User: What surface of YdaF, a ribosomal N-acetyltransferase from Exiguobacterium, does this minibinder cover?

Target: MWGLRKSFPELATNRFTLRELEPRDARALYAILSTDEVMRYYGSDPLLAVYEAKNVIAYFKDQFQQGKAIRWAICDRSTDELVGTIGFHNWTPQYYRAEIGFEVARSHWRQGVAFEAATAVIEHGFNEFKFHRISALVAPENDGSNRLVQKLGFTKEGLLHDYAYSHGRFMDLTMYRLLRDEWLTKEDK

Starting binder: SEEKKRRLLSILKNNGVKNYEKIKAIVEELEVLYVYEPGSRRMRELMFELTEAIDSIEDPEEKELATKLMVELFMESLYSKASRGS

Predicted structure:
């Protein structure tokens, strides 16, 4: 069974350590996920209490143990400051695909955090998890994420009408795709 | 699932959680709220009480299993919806 009894894969980038979320991260994670601007296009409301962040950490641990998802803490390499999270969900190993998602603390926006972390995570997904396809679902109004996934090499496949329900309304999502061969060709450049 | 609920309640009872019958009623109400009013104020209040009850368990392996069952029963995938911006 994929993911079961496997150790969590730690990654490193120039600025960041990508590691498993731990209970000690609960207050820092709460600070990120309680920020309205960070959660604006998120499928759930902002967190209201630290215990909710503790339960989010437990949820990700459980999802990894079941082979359904993986979520890295993005941590400053020198200070261990939690600045965001990134990972794969909707993990469908029999079809060699998963969906990527991320959030970054408001204080660290426009500093290339998500791009640097996503580059490492996508590389790991294709090379070690053996994905063929990574997808991203991005609200059309989320200019930052749309630019980011395009910069990472994702191709827009289409607009999914009323695909999500959040904040009391139905929301469109843009489906983006990234195939393994597309990534490997780009990385050779 | 009904099996996961039964297991969670069994752990809570066998570990002597205070006010078990109240916590059992909370778990049953959470099943309804999860379907019909996810993320409501009431659901959050009850999740807090359930979390405190689980935290009172002394055996760390039993506490971890109860936490696992709670999150499997009552937490949604945060990322089955829109991606978030940087």
């Amino acid at each position: 069974m994929w993911g079961l009894r496997k150790s969590f894969p730690e990654l490193a980038t120039n600025r960041f350590t990508l590691r498993e979320l731990e209970p000690r991260d609960a207050r820092a994670l709460y600070a990120i996920l309680s920020t309205d601007e960070v959660m604006r296009y998120y499928g759930s409301d902002p967190l209201l209490a630290v215990y909710e962040a503790k339960n989010v950490i437990a949820y990700f641990k459980d999802q990894f143990q079941q082979g359904k998802a993986i979520r890295w803490a993005i941590c400053d390499r020198s200070t261990d400051e939690l600045v965001g999270t990134i990972g794969f969900h909707n993990w469908t190993p029999q079809y060699y695909r998963a969906e990527i998602g991320f959030e970054v603390a408001r204080s660290h926006w426009r500093q290339g955090v998500a791009f640097e972390a996503a580059t490492a995570v996508i590389e790991h997904g294709f090379n070690e998890f053996k994905f063929h396809r990574i997808s991203a679902l991005v609200a059309p109004e989320n200019d930052g994420s749309n630019r980011l996934v395009q910069k990472l090499g994702f191709t827009k496949e289409g607009l999914l009408h009323d695909y999500a329900y959040s904040h009391g309304r139905f929301m469109d999502l843009t489906m983006y795709r990234l195939l393994r061969d597309e990534w490997l060709t780009k990385e050779d450049k | 699932s009904e099996e996961k609920k039964r297991r969670l309640l069994s752990i809570l009872k066998n570990n002597g959680v205070k006010n078990y019958e109240k916590i059992k009623a909370i778990v049953e109400e959470l099943e309804v709220l999860y379907v019909y009013e996810p993320g409501s104020r009431r659901m959050r209040e009850l999740m807090f009480e359930l979390t405190e009850a689980i935290d009172s368990i002394e055996d760390p392996e039993e506490k971890e299993l109860a936490t696992k069952l709670m999150v499997e029963l009552f937490m949604e995938s945060l990322y089955s919806k829109a991606s978030r911006g940087s």

Advisor: Mainly a helical stretch, from target Y51 to Q66. The binder's third and fourth helices lie against it, while its tail reaches toward target Y42, R71 and H89. All structures and effects on binding here come from computer prediction, not measurement.

User: How do E to Q at position 72, A to L at 82 and S to F at 83 affect the bound state?

Advisor: Its predicted stability is about the same, so the start remains the baseline. The pose shifts. Binder Q72 hydrogen-bonds to target D62, removing a like-charge pairing but losing the bond to Q66. Binder F83 packs against target Y42, which L82 only grazes.

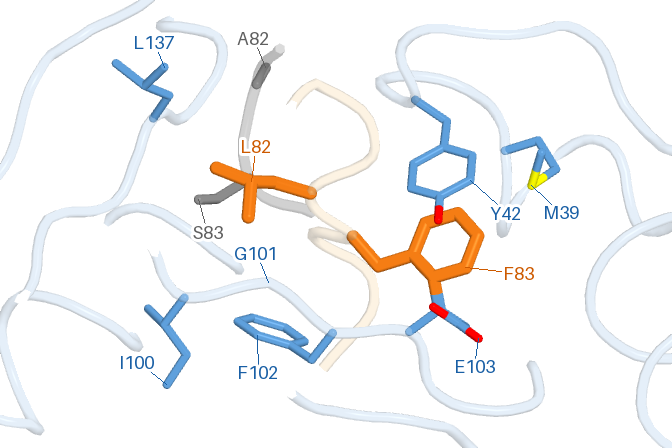
S to F at 83 and A to L at 82 near target Y42 and L137, with the old binder overlaid on the new pose, old side chains gray, new ones orange and target residues blue. In every panel, a dashed line is a polar contact in that particular model; some don't hold up in repeat predictions, and the text doesn't count them.

User: What happens to binding strength with T to Y at position 51, E to L at 76, A to D at 82 and S to W at 86?

Advisor: Predicted strength falls sharply, and no reliable pose emerges. Binder T51 originally packs against target Y51 and hydrogen-bonds to N55, while the other three make only glancing contact. Tyrosine may be too bulky there, but no change is isolated.

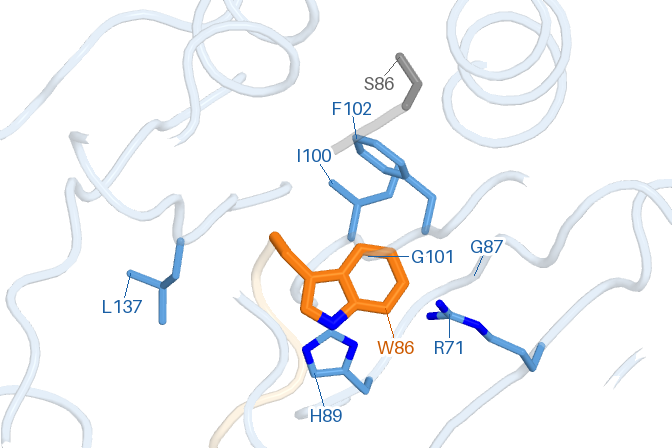
S to W at 86, overlaid on the earlier pose near target H89 and F102.

User: Do K to R at position 68, L to R at 78, Y to N at 79 and K to E at 81 make a stronger or weaker candidate?

Advisor: Weaker, the prediction suggests. Binder N79 gives up the tyrosine's contacts with target Y42, R71 and H89. Binder R68 hydrogen-bonds to target Q65, but the salt bridges to target D62 and K61 disappear. Packing by binder R78 and E81 against target Y42 apparently cannot compensate.

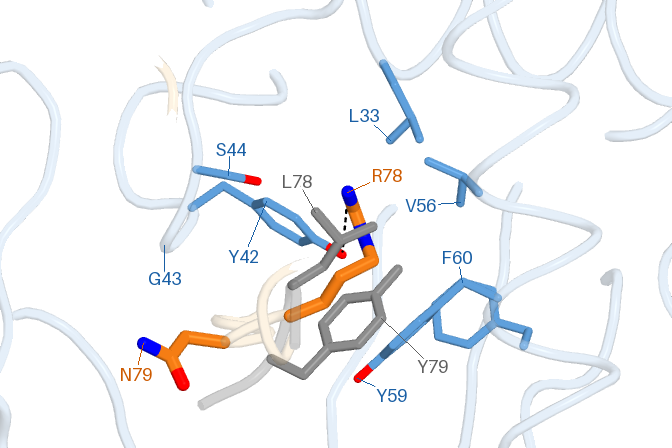
Y to N at 79 and L to R at 78 near target Y42, V56 and Y59.

User: With T to V at position 51, V to I at 71, E to R at 72 and Y to S at 79, is the binder stronger or weaker?

Advisor: Much weaker in the prediction, with no dependable pose. Valine cannot make binder T51's hydrogen bond to target N55, and serine lacks Y79's ring. Isoleucine might also crowd binder V71's place against target A58, Y59 and D62. Any of these could contribute.

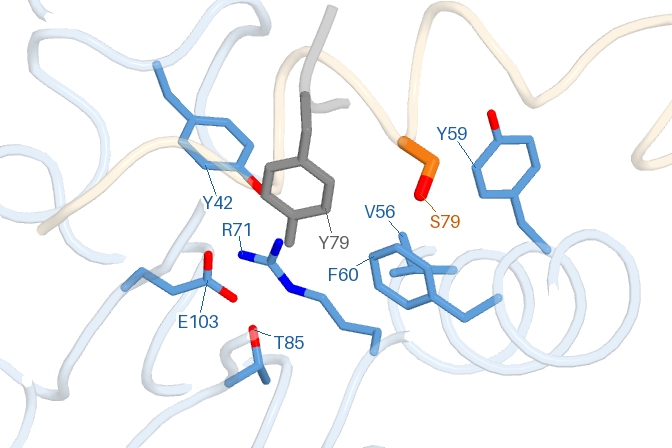
Y to S at 79, overlaid on the earlier pose near target Y42 and R71.

User: Does K to I at position 81 reduce affinity?

Advisor: No, predicted affinity holds steady, and the baseline stays. Binder I81 keeps the contact with target G43 and adds L173. The pose shifts, and the tail gains backbone hydrogen bonds with target L137 and S145, without a net benefit.

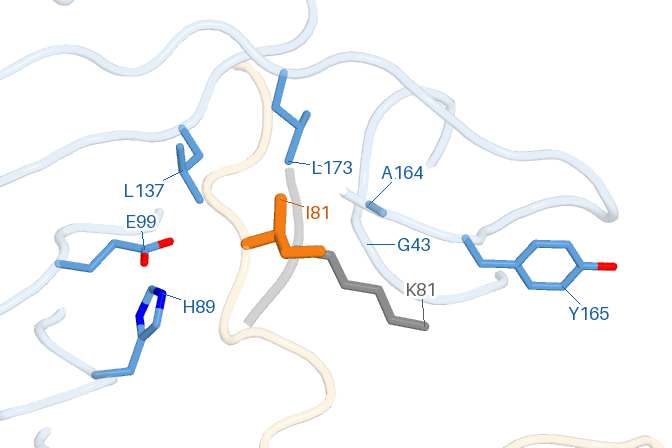
K to I at 81 near target G43 and L173.

User: Does R to V at position 44 make this a weaker binder?

Advisor: Yes, far weaker as modelled, with no trustworthy pose. Binder R44 forms a salt bridge with target E52, hydrogen-bonds to the P46 backbone and packs against L48. Valine has neither the charge nor the reach, which probably explains why this one change costs so much.

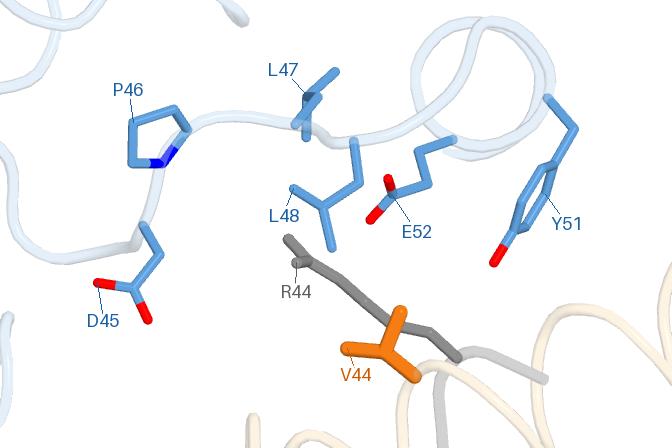
R to V at 44 near target P46, L48 and E52.

User: How does the bound state respond to R to M at position 44, K to R at 68 and R to K at 84?

Advisor: It is predicted to be greatly destabilised, leaving the pose uncertain. Methionine is long but cannot pair with target E52, so binder R44's loss is again the likely cause. The other changes keep their charge, and binder R84 only brushes the target originally.

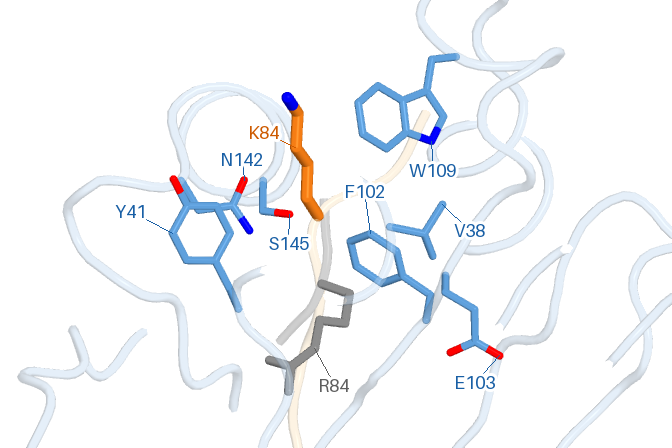
R to K at 84 near target Y41 and F102.

User: What do K to R at position 68, E to Q at 72, S to A at 77 and K to P at 81 do to binding strength?

Advisor: Predicted strength increases, and this design becomes the baseline. In a shifted pose, binder P81 packs against target F60 and H89, with a backbone hydrogen bond to H89. Binder Q72 again replaces repulsion from target D62 with a hydrogen bond. These gains may outweigh the lost salt bridges at binder 64 and 68 and the lost hydrogen bond from binder 77 to target Y59.

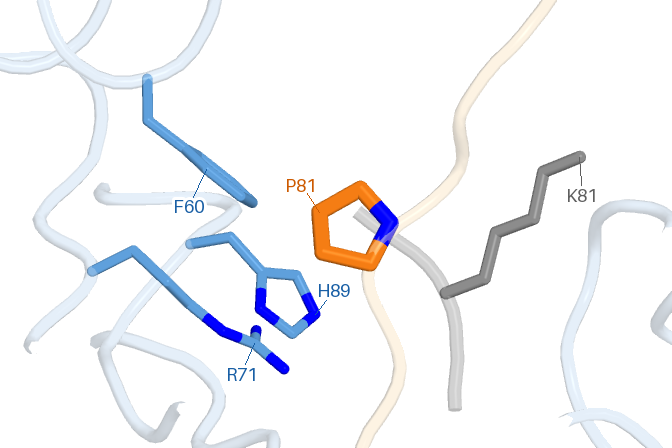
K to P at 81 near target F60, R71 and H89, with the old binder overlaid on the new pose.

User: Does A to L at position 82 give a stronger or weaker candidate?

Advisor: Neither; it is predicted to be equivalent and is not kept. Binder L82 packs against target G43, but the alanine's backbone hydrogen bond with F102 goes, as does binder P81's contact with target F60. It looks like an even trade.

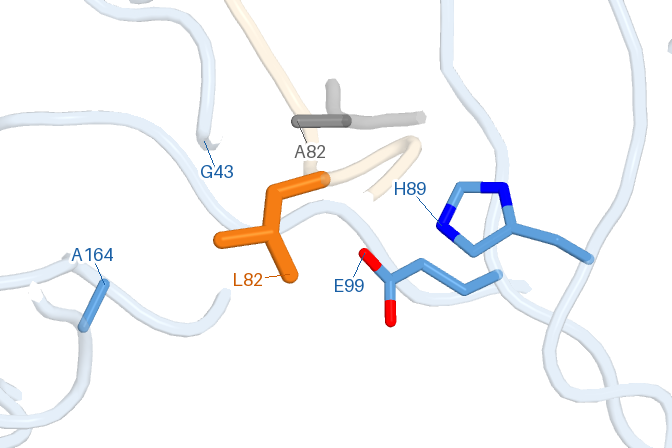
A to L at 82 near target G43 and H89.

User: Would M to Q at position 70 leave the binder stronger or weaker?

Advisor: Far weaker by prediction, with no reliable pose. Binder M70 only skims target N55, so its contacts do not explain this. Perhaps the hydrophobic methionine supports the binder's own helix packing.

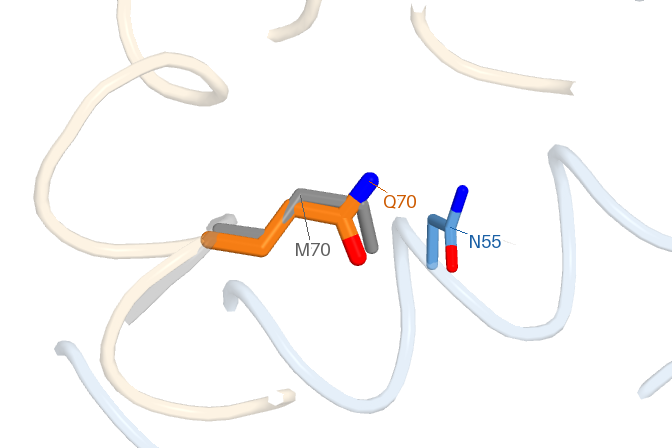
M to Q at 70 near target N55.

User: Do R to E at position 44, Q to K at 72, L to D at 78 and P to I at 81 lower affinity?

Advisor: Yes, predicted affinity drops steeply and no clear pose remains. Binder E44 would put a negative charge beside target E52, fitting the earlier losses at that position. Replacing the residues that contact target D62 and H89 may add to the cost.

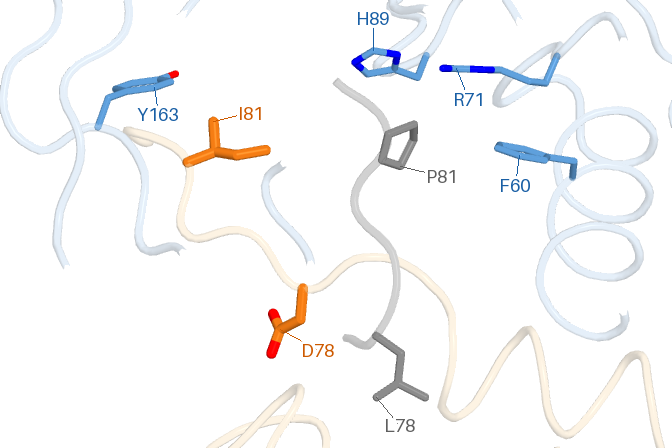
P to I at 81 and L to D at 78, overlaid on the earlier pose near target F60 and H89.

User: Do E to P at position 76, Y to L at 79 and S to F at 83 weaken the binder?

Advisor: No, it is predicted to be stronger and becomes the baseline. Binder P76 now packs against target Y59, whose ring plausibly suits proline better than glutamate. Binder L79 keeps Y59 but releases V56 and F60, and binder R68 forms a salt bridge with target D62. Binder F83 loses the serine's contacts with target A136 and L137 and finds no stable partner. The credit cannot be divided.

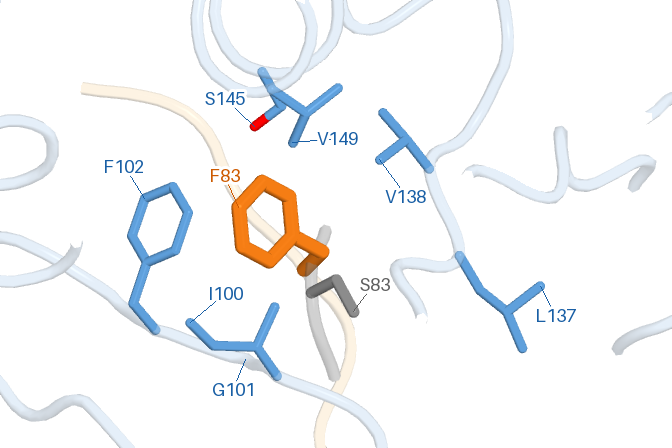
S to F at 83 near target F102 and L137.

User: How is the bound state affected by L to I at position 79, A to M at 82 and R to L at 84?

Advisor: It is essentially unaltered in the prediction, so the baseline stands. Binder I79 keeps target Y59, M82 reaches target L137, and L84 packs against target G101, F102 and V138. The contacts leave unexplained why this extra packing brings no gain.

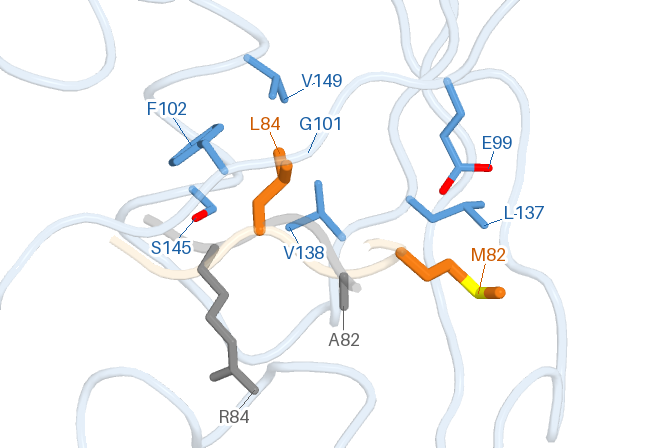
R to L at 84 and A to M at 82 near target F102, L137 and V138.

User: What does A to L at position 82 do to binding strength on this baseline?

Advisor: Predicted strength rises, making this the new baseline. Where alanine only grazes target Y42, binder L82 packs against target L137 and L173, a natural hydrophobic match. The pose shifts, and binder F83 gains target L33 and V56. Since the same change is neutral earlier, its value seems to depend on the surrounding tail.

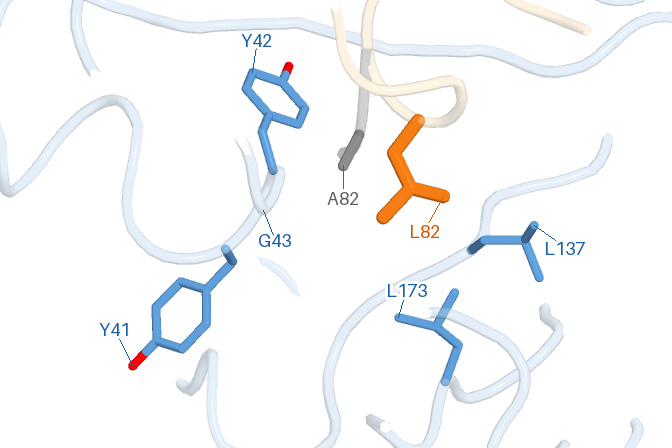
A to L at 82 near target Y42, L137 and L173.

User: Do E to D at position 61, E to R at 64, Q to F at 72 and L to K at 79 give a stronger or weaker candidate?

Advisor: Much weaker, according to the prediction, with no credible pose. Binder F72 cannot make glutamine's hydrogen bond to target D62, and K79 brings a charge to where leucine packs against target Y59. These are likelier causes than binder 61 and 64, which have no lasting target contact in the baseline.

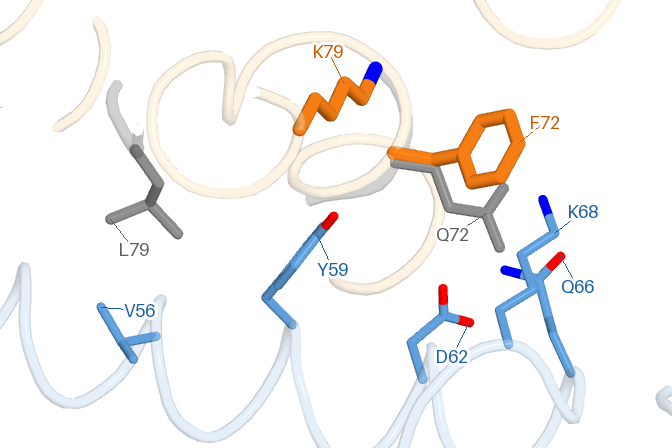
L to K at 79 and Q to F at 72, overlaid on the earlier pose near target Y59 and D62.

User: With E to M at position 31, P to E at 60 and S to G at 80, is the binder stronger or weaker?

Advisor: Weaker, as modelled. Binder 31 and 60 stay off the interface, but G80 loses the serine's packing and hydrogen bond with target Y42. The pose shifts, and binder F83 leaves target L33, V56 and F60. The serine may hold the tail in place, though it is not changed alone.

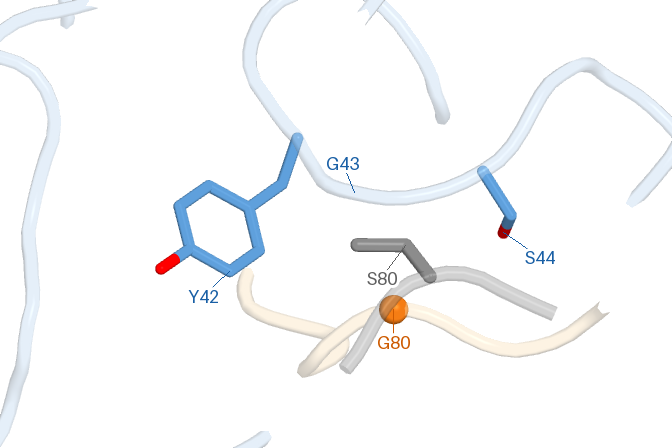
S to G at 80 near target Y42, G43 and S44.

User: Do V to K at position 35, A to S at 77, L to A at 82 and F to S at 83 reduce affinity?

Advisor: Yes, predicted affinity falls greatly. Binder K35 and S77 make little or no contact. Binder A82 and S83 form backbone hydrogen bonds with target L137 and S145, but the leucine's and phenylalanine's hydrophobic packing is gone. In the shifted pose, binder P76 and L79 also leave target Y59. The small residues seem unable to anchor the tail as well.

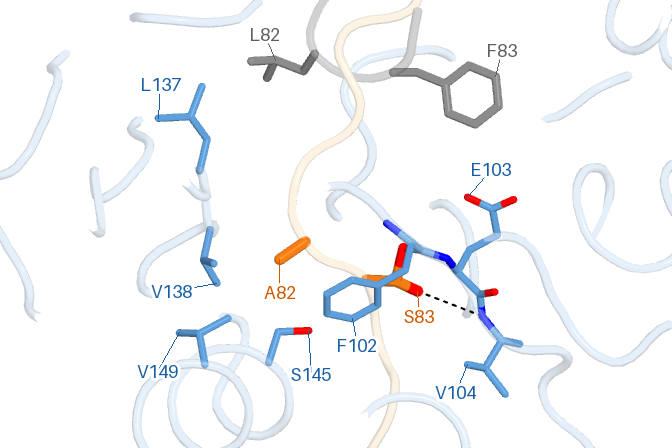
F to S at 83 and L to A at 82 near target F102, L137 and S145, with the old binder overlaid on the new pose.

User: Which design is best overall?

Advisor: The current baseline, predicted to bind far better than the start, with a confidently modelled interface. It carries R68, Q72, P76, A77, L79, P81, L82 and F83.

Final binder: SEEKKRRLLSILKNNGVKNYEKIKAIVEELEVLYVYEPGSRRMRELMFELTEAIDSIEDPEEKELATRLMVQLFMPALLSPLFRGS

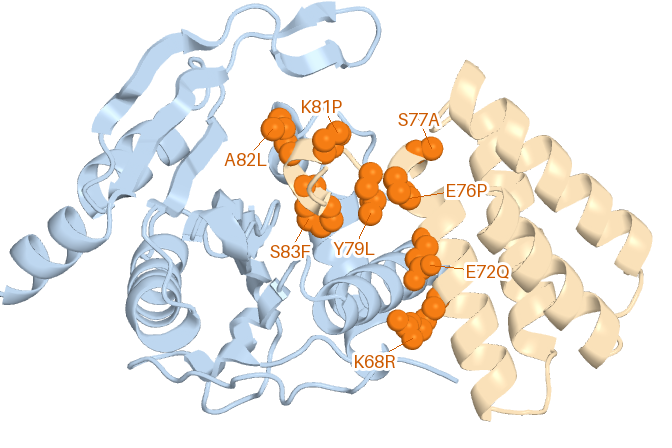
The final complex, with the target pale blue, the binder pale orange and side chains that differ from the start as orange spheres.

User: What does this target want from a binder?

Advisor: On the third helix, the predictions favor arginine at binder 44, paired with target E52. Binder F48 and T51 pack against target Y51, and binder D55 pairs with target K54. On the fourth, they favor positive R68 and neutral, polar Q72 beside target D62, with nonpolar V71, M75, P76 and the following L79 around target Y59.

In the tail, they favor S80 against target Y42, leucine at 82 against target L137 and L173, and phenylalanine at 83 among target L33, Y42, V56, F60 and R71.

They argue most directly against replacing binder R44 or putting glutamine in place of M70. Evidence from combined changes also discourages replacing T51, small polar or charged residues at 79, glycine at 80, and shrinking 82 and 83 together.